Scientist: How does a small helical protein grip a surface that mixes greasy side chains with acidic loops? The target is RsfS, a ribosomal silencing factor from Desulfobotulus, and the binder has 67 residues.

Target: MYEDSEKSLIPFLEAACARKAENIVAMDLANLVSYADTFLVMSVNSTRQAKAVADHMRRKLKEVQIKPLGIDGVEEGQWVLMDYGDVVVHIFHEPVRSFYDLEGLWADAPRFAGELIATMAQKALESPDPEAEKEVFWEWEDDEAPEWEDEGEGDV

Starting binder: RRERRREFIEERREERGGKKTKQQERLAERLEEYLDRFIEFAKEQGKEDVVKNRIEFLKDILEDLKQ

Structure prediction before any mutation:
């Protein structure tokens, strides 16, 4: 049953919807891989929006003591990967989402939380976050502790 | 991150018994083909360095599936 898994997604979904991420899909990987429980995949309409979603999500999750193991791809904003351990977030600039087609690759992973996602997306449309217009230029923090840690190659 | 990710994987394998299923074998084959094409396309576009961490991400999952 997905009750606990859906509950764990709420802060992720709230942040994504507050920055107008679209086509949000939660894929259950728990019986396919040991890597993670959930891939949370979503679309944005610009690379700037991808950065806004990533920044907002990191900040909101930090408020509830959820820190990422690593974040990659924010600079280009085409495919942002935010690794939170059990949950791995994939933010795609919309034109490249179908090209990478993670959903097809993980076709055997059950989708879940569709009603929760739809409800939260609708609520965000009814109550826009006025801070969304301001964050992209100022709020990306370049000195925070849960920053990108080295993935083994290239960076020290 | 990679060490912490590996510890996480080992803990989950212990919880699940670690047996591969036919579904996981099919996924591994699909992921291997996907990864080969992704790397080739990245090289053709001159973007291998830009996406190398995503390539590593997929390789880590493939490695998990094959064990």

Colleague: It has to cover nonpolar patches without stranding charges away from water. All the structures and effects on binding here come from prediction, not from laboratory measurement.

Scientist: Do the binder substitutions Arg2→Asn, Arg13→Pro, Arg16→Gly and Leu27→Phe give the target a stronger predicted partner than the starting design?

Colleague: No, a much weaker one, with no reliable placement. Arg16 originally pairs with target Asp37 and hydrogen-bonds to the backbone, while Leu27 rests against target Leu32 and Trp106. Proline and glycine may also destabilise the first helix, but the causes cannot be separated.

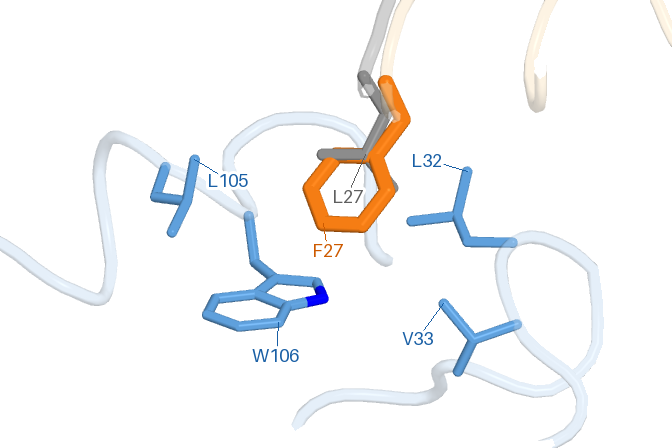
Leu27→Phe near target Leu32 and Trp106, with the old side chain gray, the new one orange and target residues blue. The close-ups each come from a single predicted structure, whose polar contacts are dashed; the text counts only contacts that most of the models share.

Scientist: Is the mutant with Gln24→Glu, Val50→Ala, Arg54→Ala and Glu56→Gln a stronger binder in the model?

Colleague: No, far weaker, and it shifts position. Arg54, in the third helix, forms a salt bridge with target Asp72 and lies along Trp79 and Leu81; alanine keeps only the Trp79 contact. Glu24 also lacks glutamine's hydrogen bond to the target's Leu32 backbone.

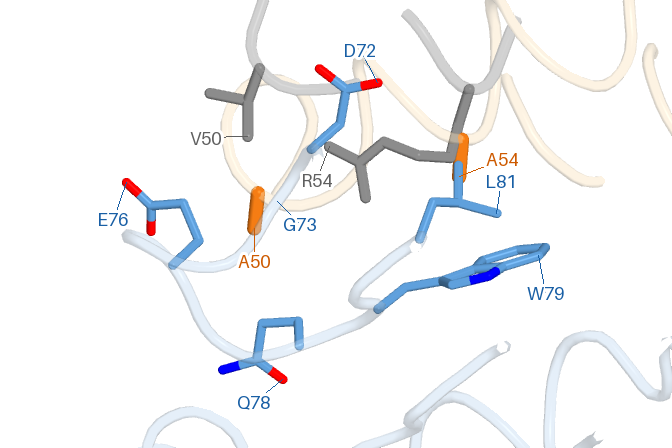
Arg54→Ala and Val50→Ala near target Asp72, Glu76, Trp79 and Leu81.

Scientist: Are Phe41→Leu and Phe57→Ile predicted to be favourable?

Colleague: No, strongly unfavourable. Leu41 still meets target Phe99. Phe57, however, spans target Tyr35, Phe39, Leu81, Val88 and His90, and isoleucine reaches only Tyr35 and Leu81, probably leaving that pocket underfilled.

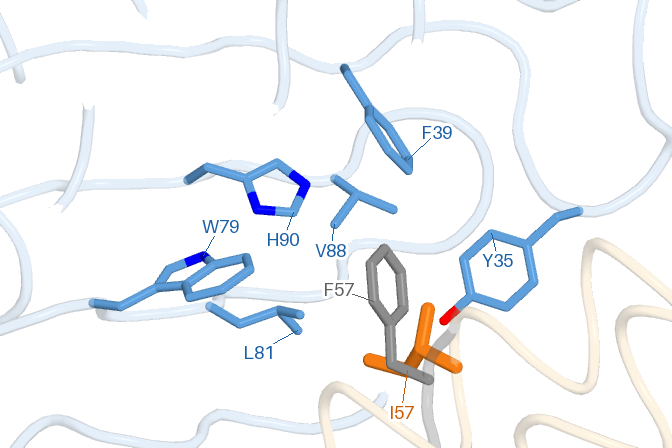
Phe57→Ile among target Tyr35, Phe39, Leu81, Val88 and His90.

Scientist: Characterise the predicted effect of Arg1→Gly with Lys47→Met.

Colleague: Favourable: binding improves, making this the best design so far. Gly1 gives up a salt bridge to target Asp83 and a hydrogen bond to Tyr35, but binder Arg5 picks up a bond to that tyrosine, and binder Phe8 reaches target Leu69. Met47 only grazes target Tyr100. The terminal arginine seems dispensable, though the contacts don't clearly explain the gain.

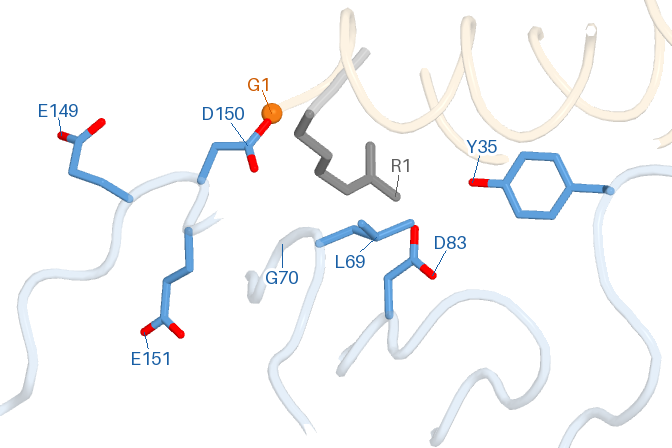
Arg1→Gly near target Tyr35, Leu69 and Asp83.

Scientist: Building on that, do Phe8→Leu, Arg12→Lys, Leu31→Val and Glu56→Gln make a stronger predicted partner?

Colleague: Yes, a stronger one, and all are carried forward. Lys12 preserves arginine's salt bridges to target Asp37 and Asp86. Leu8 keeps target Leu69 while leaving Gly85 and Asp86, and position 31 trades target Leu105 for Trp106. Gln56 has no lasting contact, but removes a negative charge facing an acidic target. No substitution can take the credit alone.

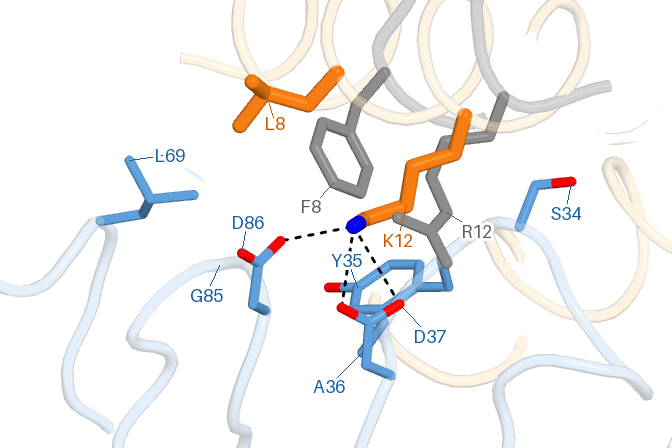
Arg12→Lys and Phe8→Leu near target Asp37, Leu69, Gly85 and Asp86.

Scientist: With Arg5→Ala, Leu27→Phe, Arg30→Lys and Phe57→Val, is the mutant expected to bind more strongly?

Colleague: No, far more weakly, and the model cannot place it confidently. The substitutions touch every helix: Arg5 pairs with target Asp83, Arg30 with target Asp108, and Phe57 fills the pocket. Both mutants carrying Phe27 lack a reliable pose, so crowding is possible there, though unproven.

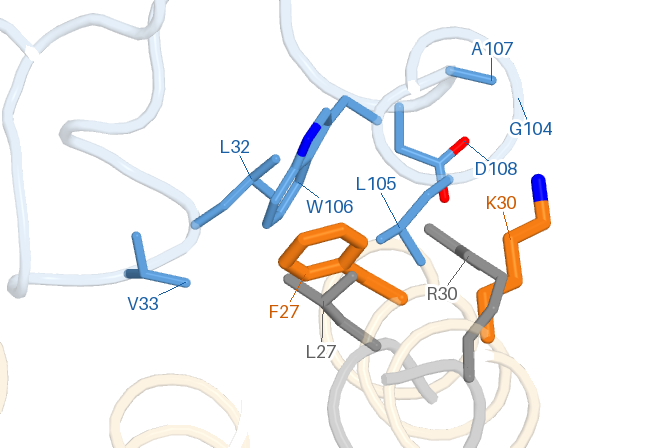
Leu27→Phe and Arg30→Lys near target Leu32, Leu105, Trp106 and Asp108.

Scientist: Does the model find Ile9→Val, Phe38→Leu and Gln56→Arg favourable?

Colleague: No, very unfavourable. Phe38, in the second helix, touches target Trp79 and Tyr100, whereas leucine reaches only the tyrosine. Binder Arg54 also loses target Glu76 and Leu81, so the phenylalanine may support that region. Val9 keeps target Tyr35 but drops Ser34, and Arg56 finds no steady partner.

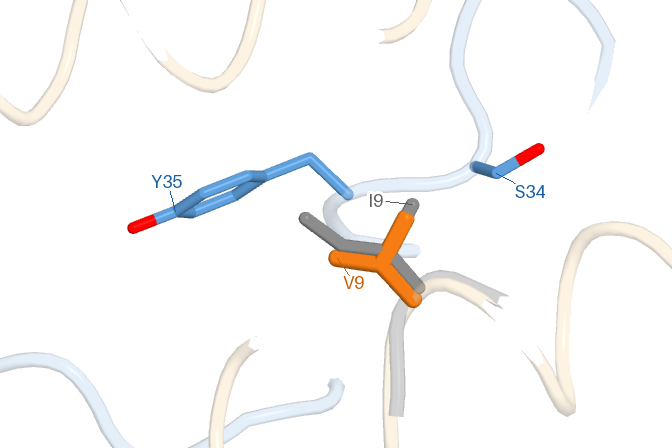
Ile9→Val beside target Ser34 and Tyr35.

Scientist: Describe the computed effect of Arg4→Val, Arg5→Leu, Val31→Trp and Ile61→Phe.

Colleague: Unfavourable: binding suffers greatly, and no dependable pose emerges. Val31 and Ile61 both lie against target Trp106, so large rings may collide there. Arg4 normally covers target Leu69, and leucine cannot reproduce Arg5's salt bridge to target Asp83.

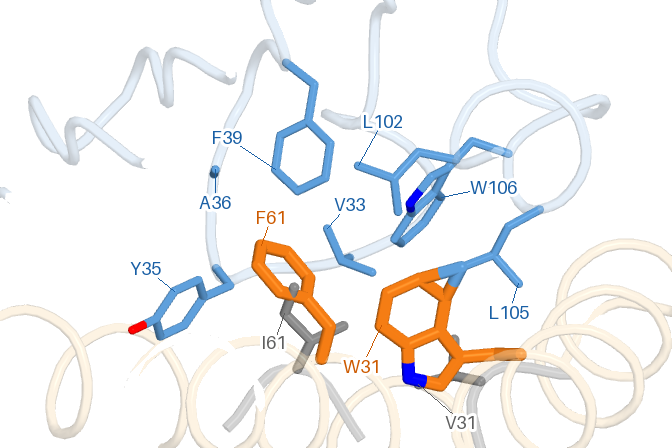
Ile61→Phe and Val31→Trp near target Tyr35, Phe39 and Trp106.

Scientist: Would Arg16→His, Tyr34→Leu and Asp64→Gly give a stronger partner than the best design so far, by prediction?

Colleague: No, a much weaker one. His16 retains the hydrogen bond to the target's Ala30 backbone. Leu34, lacking a hydroxyl, loses the bond to the target's Tyr100 backbone, along with the Leu105 contact. Gly64 abandons aspartate's hydrogen bonds to target Ser34. Those losses seem the likelier causes.

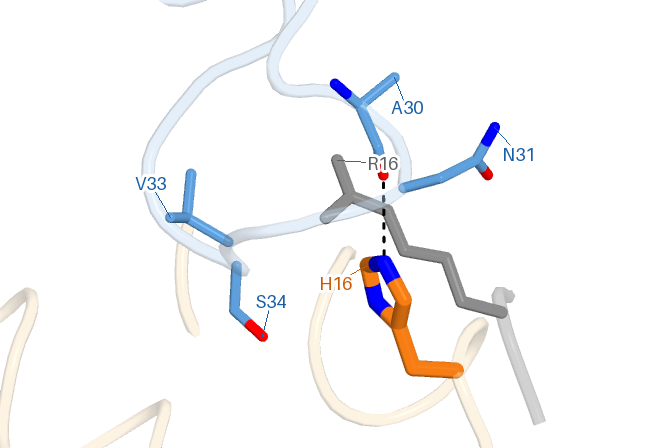
Arg16→His near target Ala30 and Val33, with the old binder laid onto the new pose.

Scientist: Is the mutant with Ile9→Val, Lys19→Pro and Val50→Ala a stronger predicted binder?

Colleague: Yes, stronger, and it becomes the best design so far. Val9 again keeps only target Tyr35, Ala50 skims target Asp72, and Pro19 has no steady contact, though it may stiffen its loop. Elsewhere, the backbones of binder Glu3 and Arg4 gain hydrogen bonds to Glu147 in the target's tail. Val9 and Ala50 appear in earlier losing mutants, so their companions probably caused those setbacks.

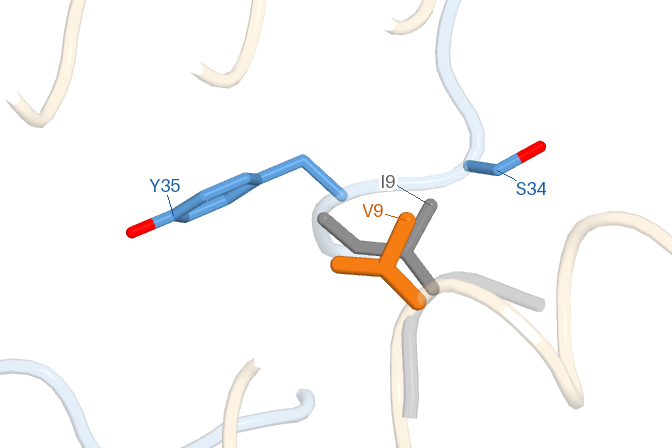
Ile9→Val next to target Ser34 and Tyr35.

Scientist: Are Lys12→Ile, Arg13→Glu, Tyr34→Ile and Asp60→Gln expected to be favourable?

Colleague: No, strongly unfavourable, and the binder moves. Ile12 forfeits the salt bridges to target Asp37 and Asp86, while Glu13 adds negative charge nearby. Ile34 touches target Leu102 and Leu105 but, like leucine, cannot hydrogen-bond to the Tyr100 backbone. Gln60 stays against target Tyr35.

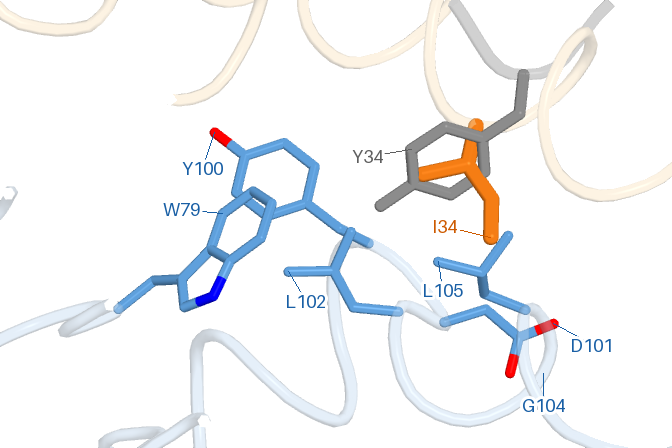
Tyr34→Ile near target Tyr100, Leu102 and Leu105.

Scientist: How do Arg4→Glu, Gln24→His, Arg54→Gln and Glu63→Asp affect modelled binding?

Colleague: It suffers greatly. Gln54 keeps target Trp79 and Leu81 but lacks the salt bridges to Asp72 and Glu76. His24 loses the bond to the target's Leu32 backbone, and Glu4 the bond to target Glu147, perhaps through repulsion. Position 63 stays off the interface.

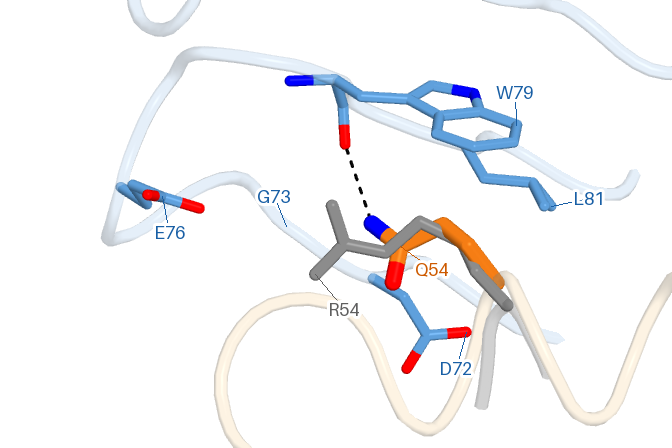
Arg54→Gln near target Asp72, Glu76, Trp79 and Leu81.

Scientist: Do Phe41→Lys, Arg54→Gln and Phe57→Met give the target a stronger predicted partner?

Colleague: No, a weaker one. Gln54 again lacks its salt bridges. Met57 retains the pocket contacts except target Val88, and Lys41 stays on target Phe99, adding a bond to its backbone and contact with Tyr100. The drop is smaller than in the previous mutant, so Gln54 probably isn't the whole explanation there.

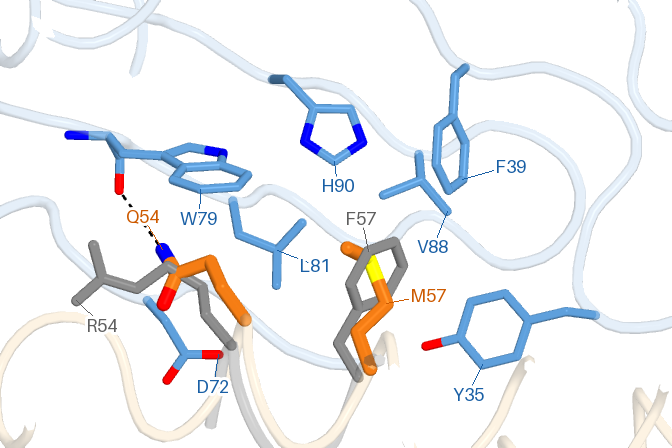
Phe57→Met and Arg54→Gln near target Tyr35, Phe39, Asp72, Trp79 and Val88.

Scientist: Is the mutant with Glu3→Gly, Leu8→Glu, Gln24→Asn and Leu58→Ile computed to bind more strongly?

Colleague: No, more weakly. Asn24 is apparently too short to reach the target's Leu32 backbone. Glu8 leaves target Gly85, possibly repelled by neighbouring Asp86, and Gly3 loses the bond to target Glu147. Position 58 makes only glancing contact either way.

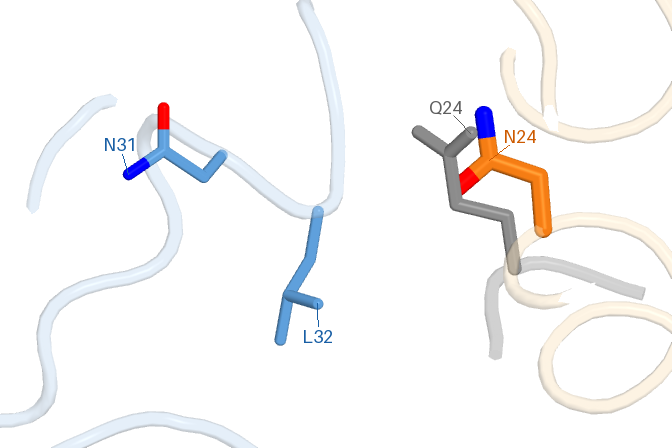
Gln24→Asn beside target Asn31 and Leu32.

Scientist: Do the predictions favour Arg5→Leu, Arg13→His, Ala50→Ser and Asn53→Tyr?

Colleague: No, they are unfavourable together. Ser50 gains a hydrogen bond to target Glu76, Tyr53 trades the target's tail for a bond to Asp83, and His13 changes little. But Leu5 loses all of arginine's contacts, including target Tyr35, Leu69 and Asp83, which may outweigh the new bonds.

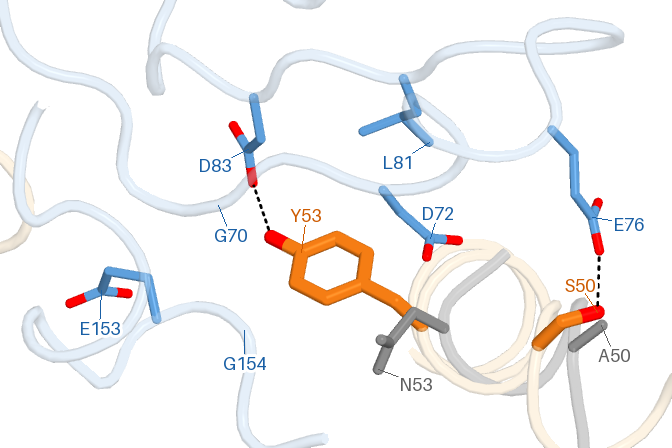
Asn53→Tyr and Ala50→Ser near target Asp72, Glu76, Leu81 and Asp83.

Scientist: Characterise the predicted effect of Asn53→Asp with Arg54→Tyr.

Colleague: Unfavourable: binding falls sharply. Asp53 puts a negative charge beside target Asp72, where asparagine is neutral. Tyr54 keeps target Trp79 and reaches Tyr100 and Leu102, but surrenders the salt bridges to Asp72 and Glu76. Aromatic contact seems a poor exchange for charge complementarity here.

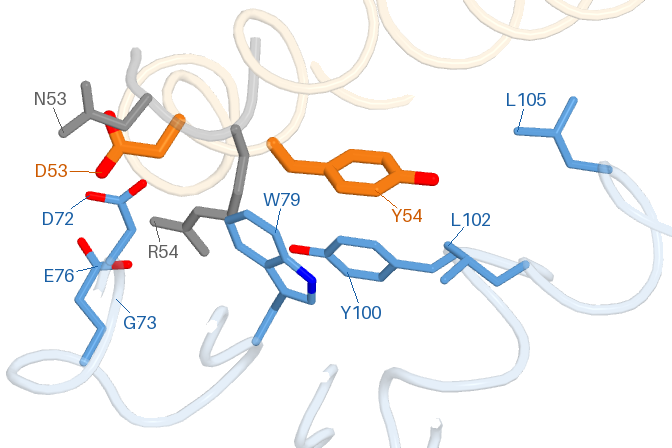
Arg54→Tyr and Asn53→Asp near target Asp72, Glu76, Trp79 and Tyr100.

Scientist: Do Glu3→Ala, Arg4→Lys, Arg13→Phe and Gln24→Leu make a stronger partner in the model?

Colleague: No, a far weaker one. Leu24 touches target Leu32 but cannot hydrogen-bond to its backbone. Ala3 and Lys4 lose target Glu147, Lys4 also leaves Leu69, and Phe13 finds no lasting contact. Binder Arg5 swaps target Asp83 for Asp86, suggesting that the first helix sits differently.

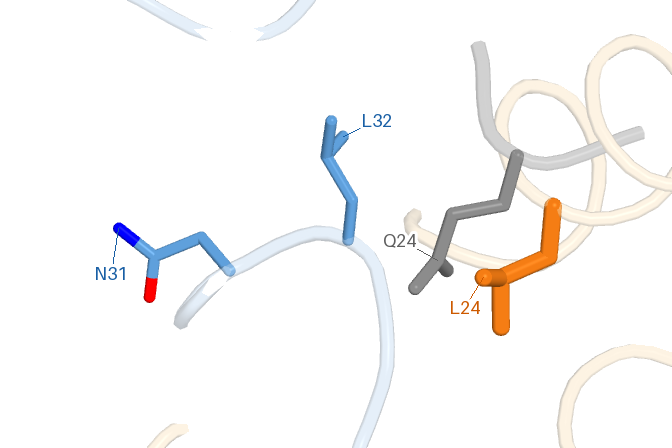
Gln24→Leu beside target Asn31 and Leu32.

Scientist: Which design is best overall?

Colleague: The one combining Arg1→Gly, Phe8→Leu, Ile9→Val, Arg12→Lys, Lys19→Pro, Leu31→Val, Lys47→Met, Val50→Ala and Glu56→Gln. It is predicted to bind far better than the start, with a confidently modelled interface.

Final binder: GRERRRELVEEKREERGGPKTKQQERLAERVEEYLDRFIEFAKEQGMEDAVKNRIQFLKDILEDLKQ

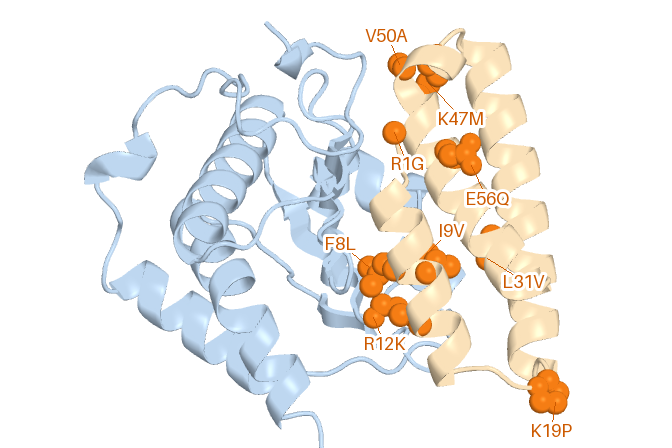
The whole final complex, with the target pale blue, the binder pale orange and side chains that differ from the start as orange spheres.

Scientist: So what does this target want from a binder?

Colleague: The predictions favour a nonpolar centre bordered by positive charges, although grouped substitutions make each preference an inference. In the centre, binder Phe57 fills the pocket around target Tyr35 and Phe39, and binder Phe38 covers target Trp79 and Tyr100. Aliphatic side chains at binder positions 27, 31 and 61 suit target Trp106.

Around it, they favour binder Arg54 against target Asp72 and Glu76, Arg5 against target Asp83, and lysine or arginine at 12 against target Asp37 and Asp86. Binder Arg16 and Arg30 add further salt bridges. Binder Gln24, Tyr34 and Asp64 supply hydrogen bonds to the target's backbone, and every mutant replacing one of them fares worse.

The predictions argue against shrinking the central aromatics, putting bulky rings beside target Trp106, adding acids near the target's own, and replacing hydrogen-bonding side chains with purely greasy ones.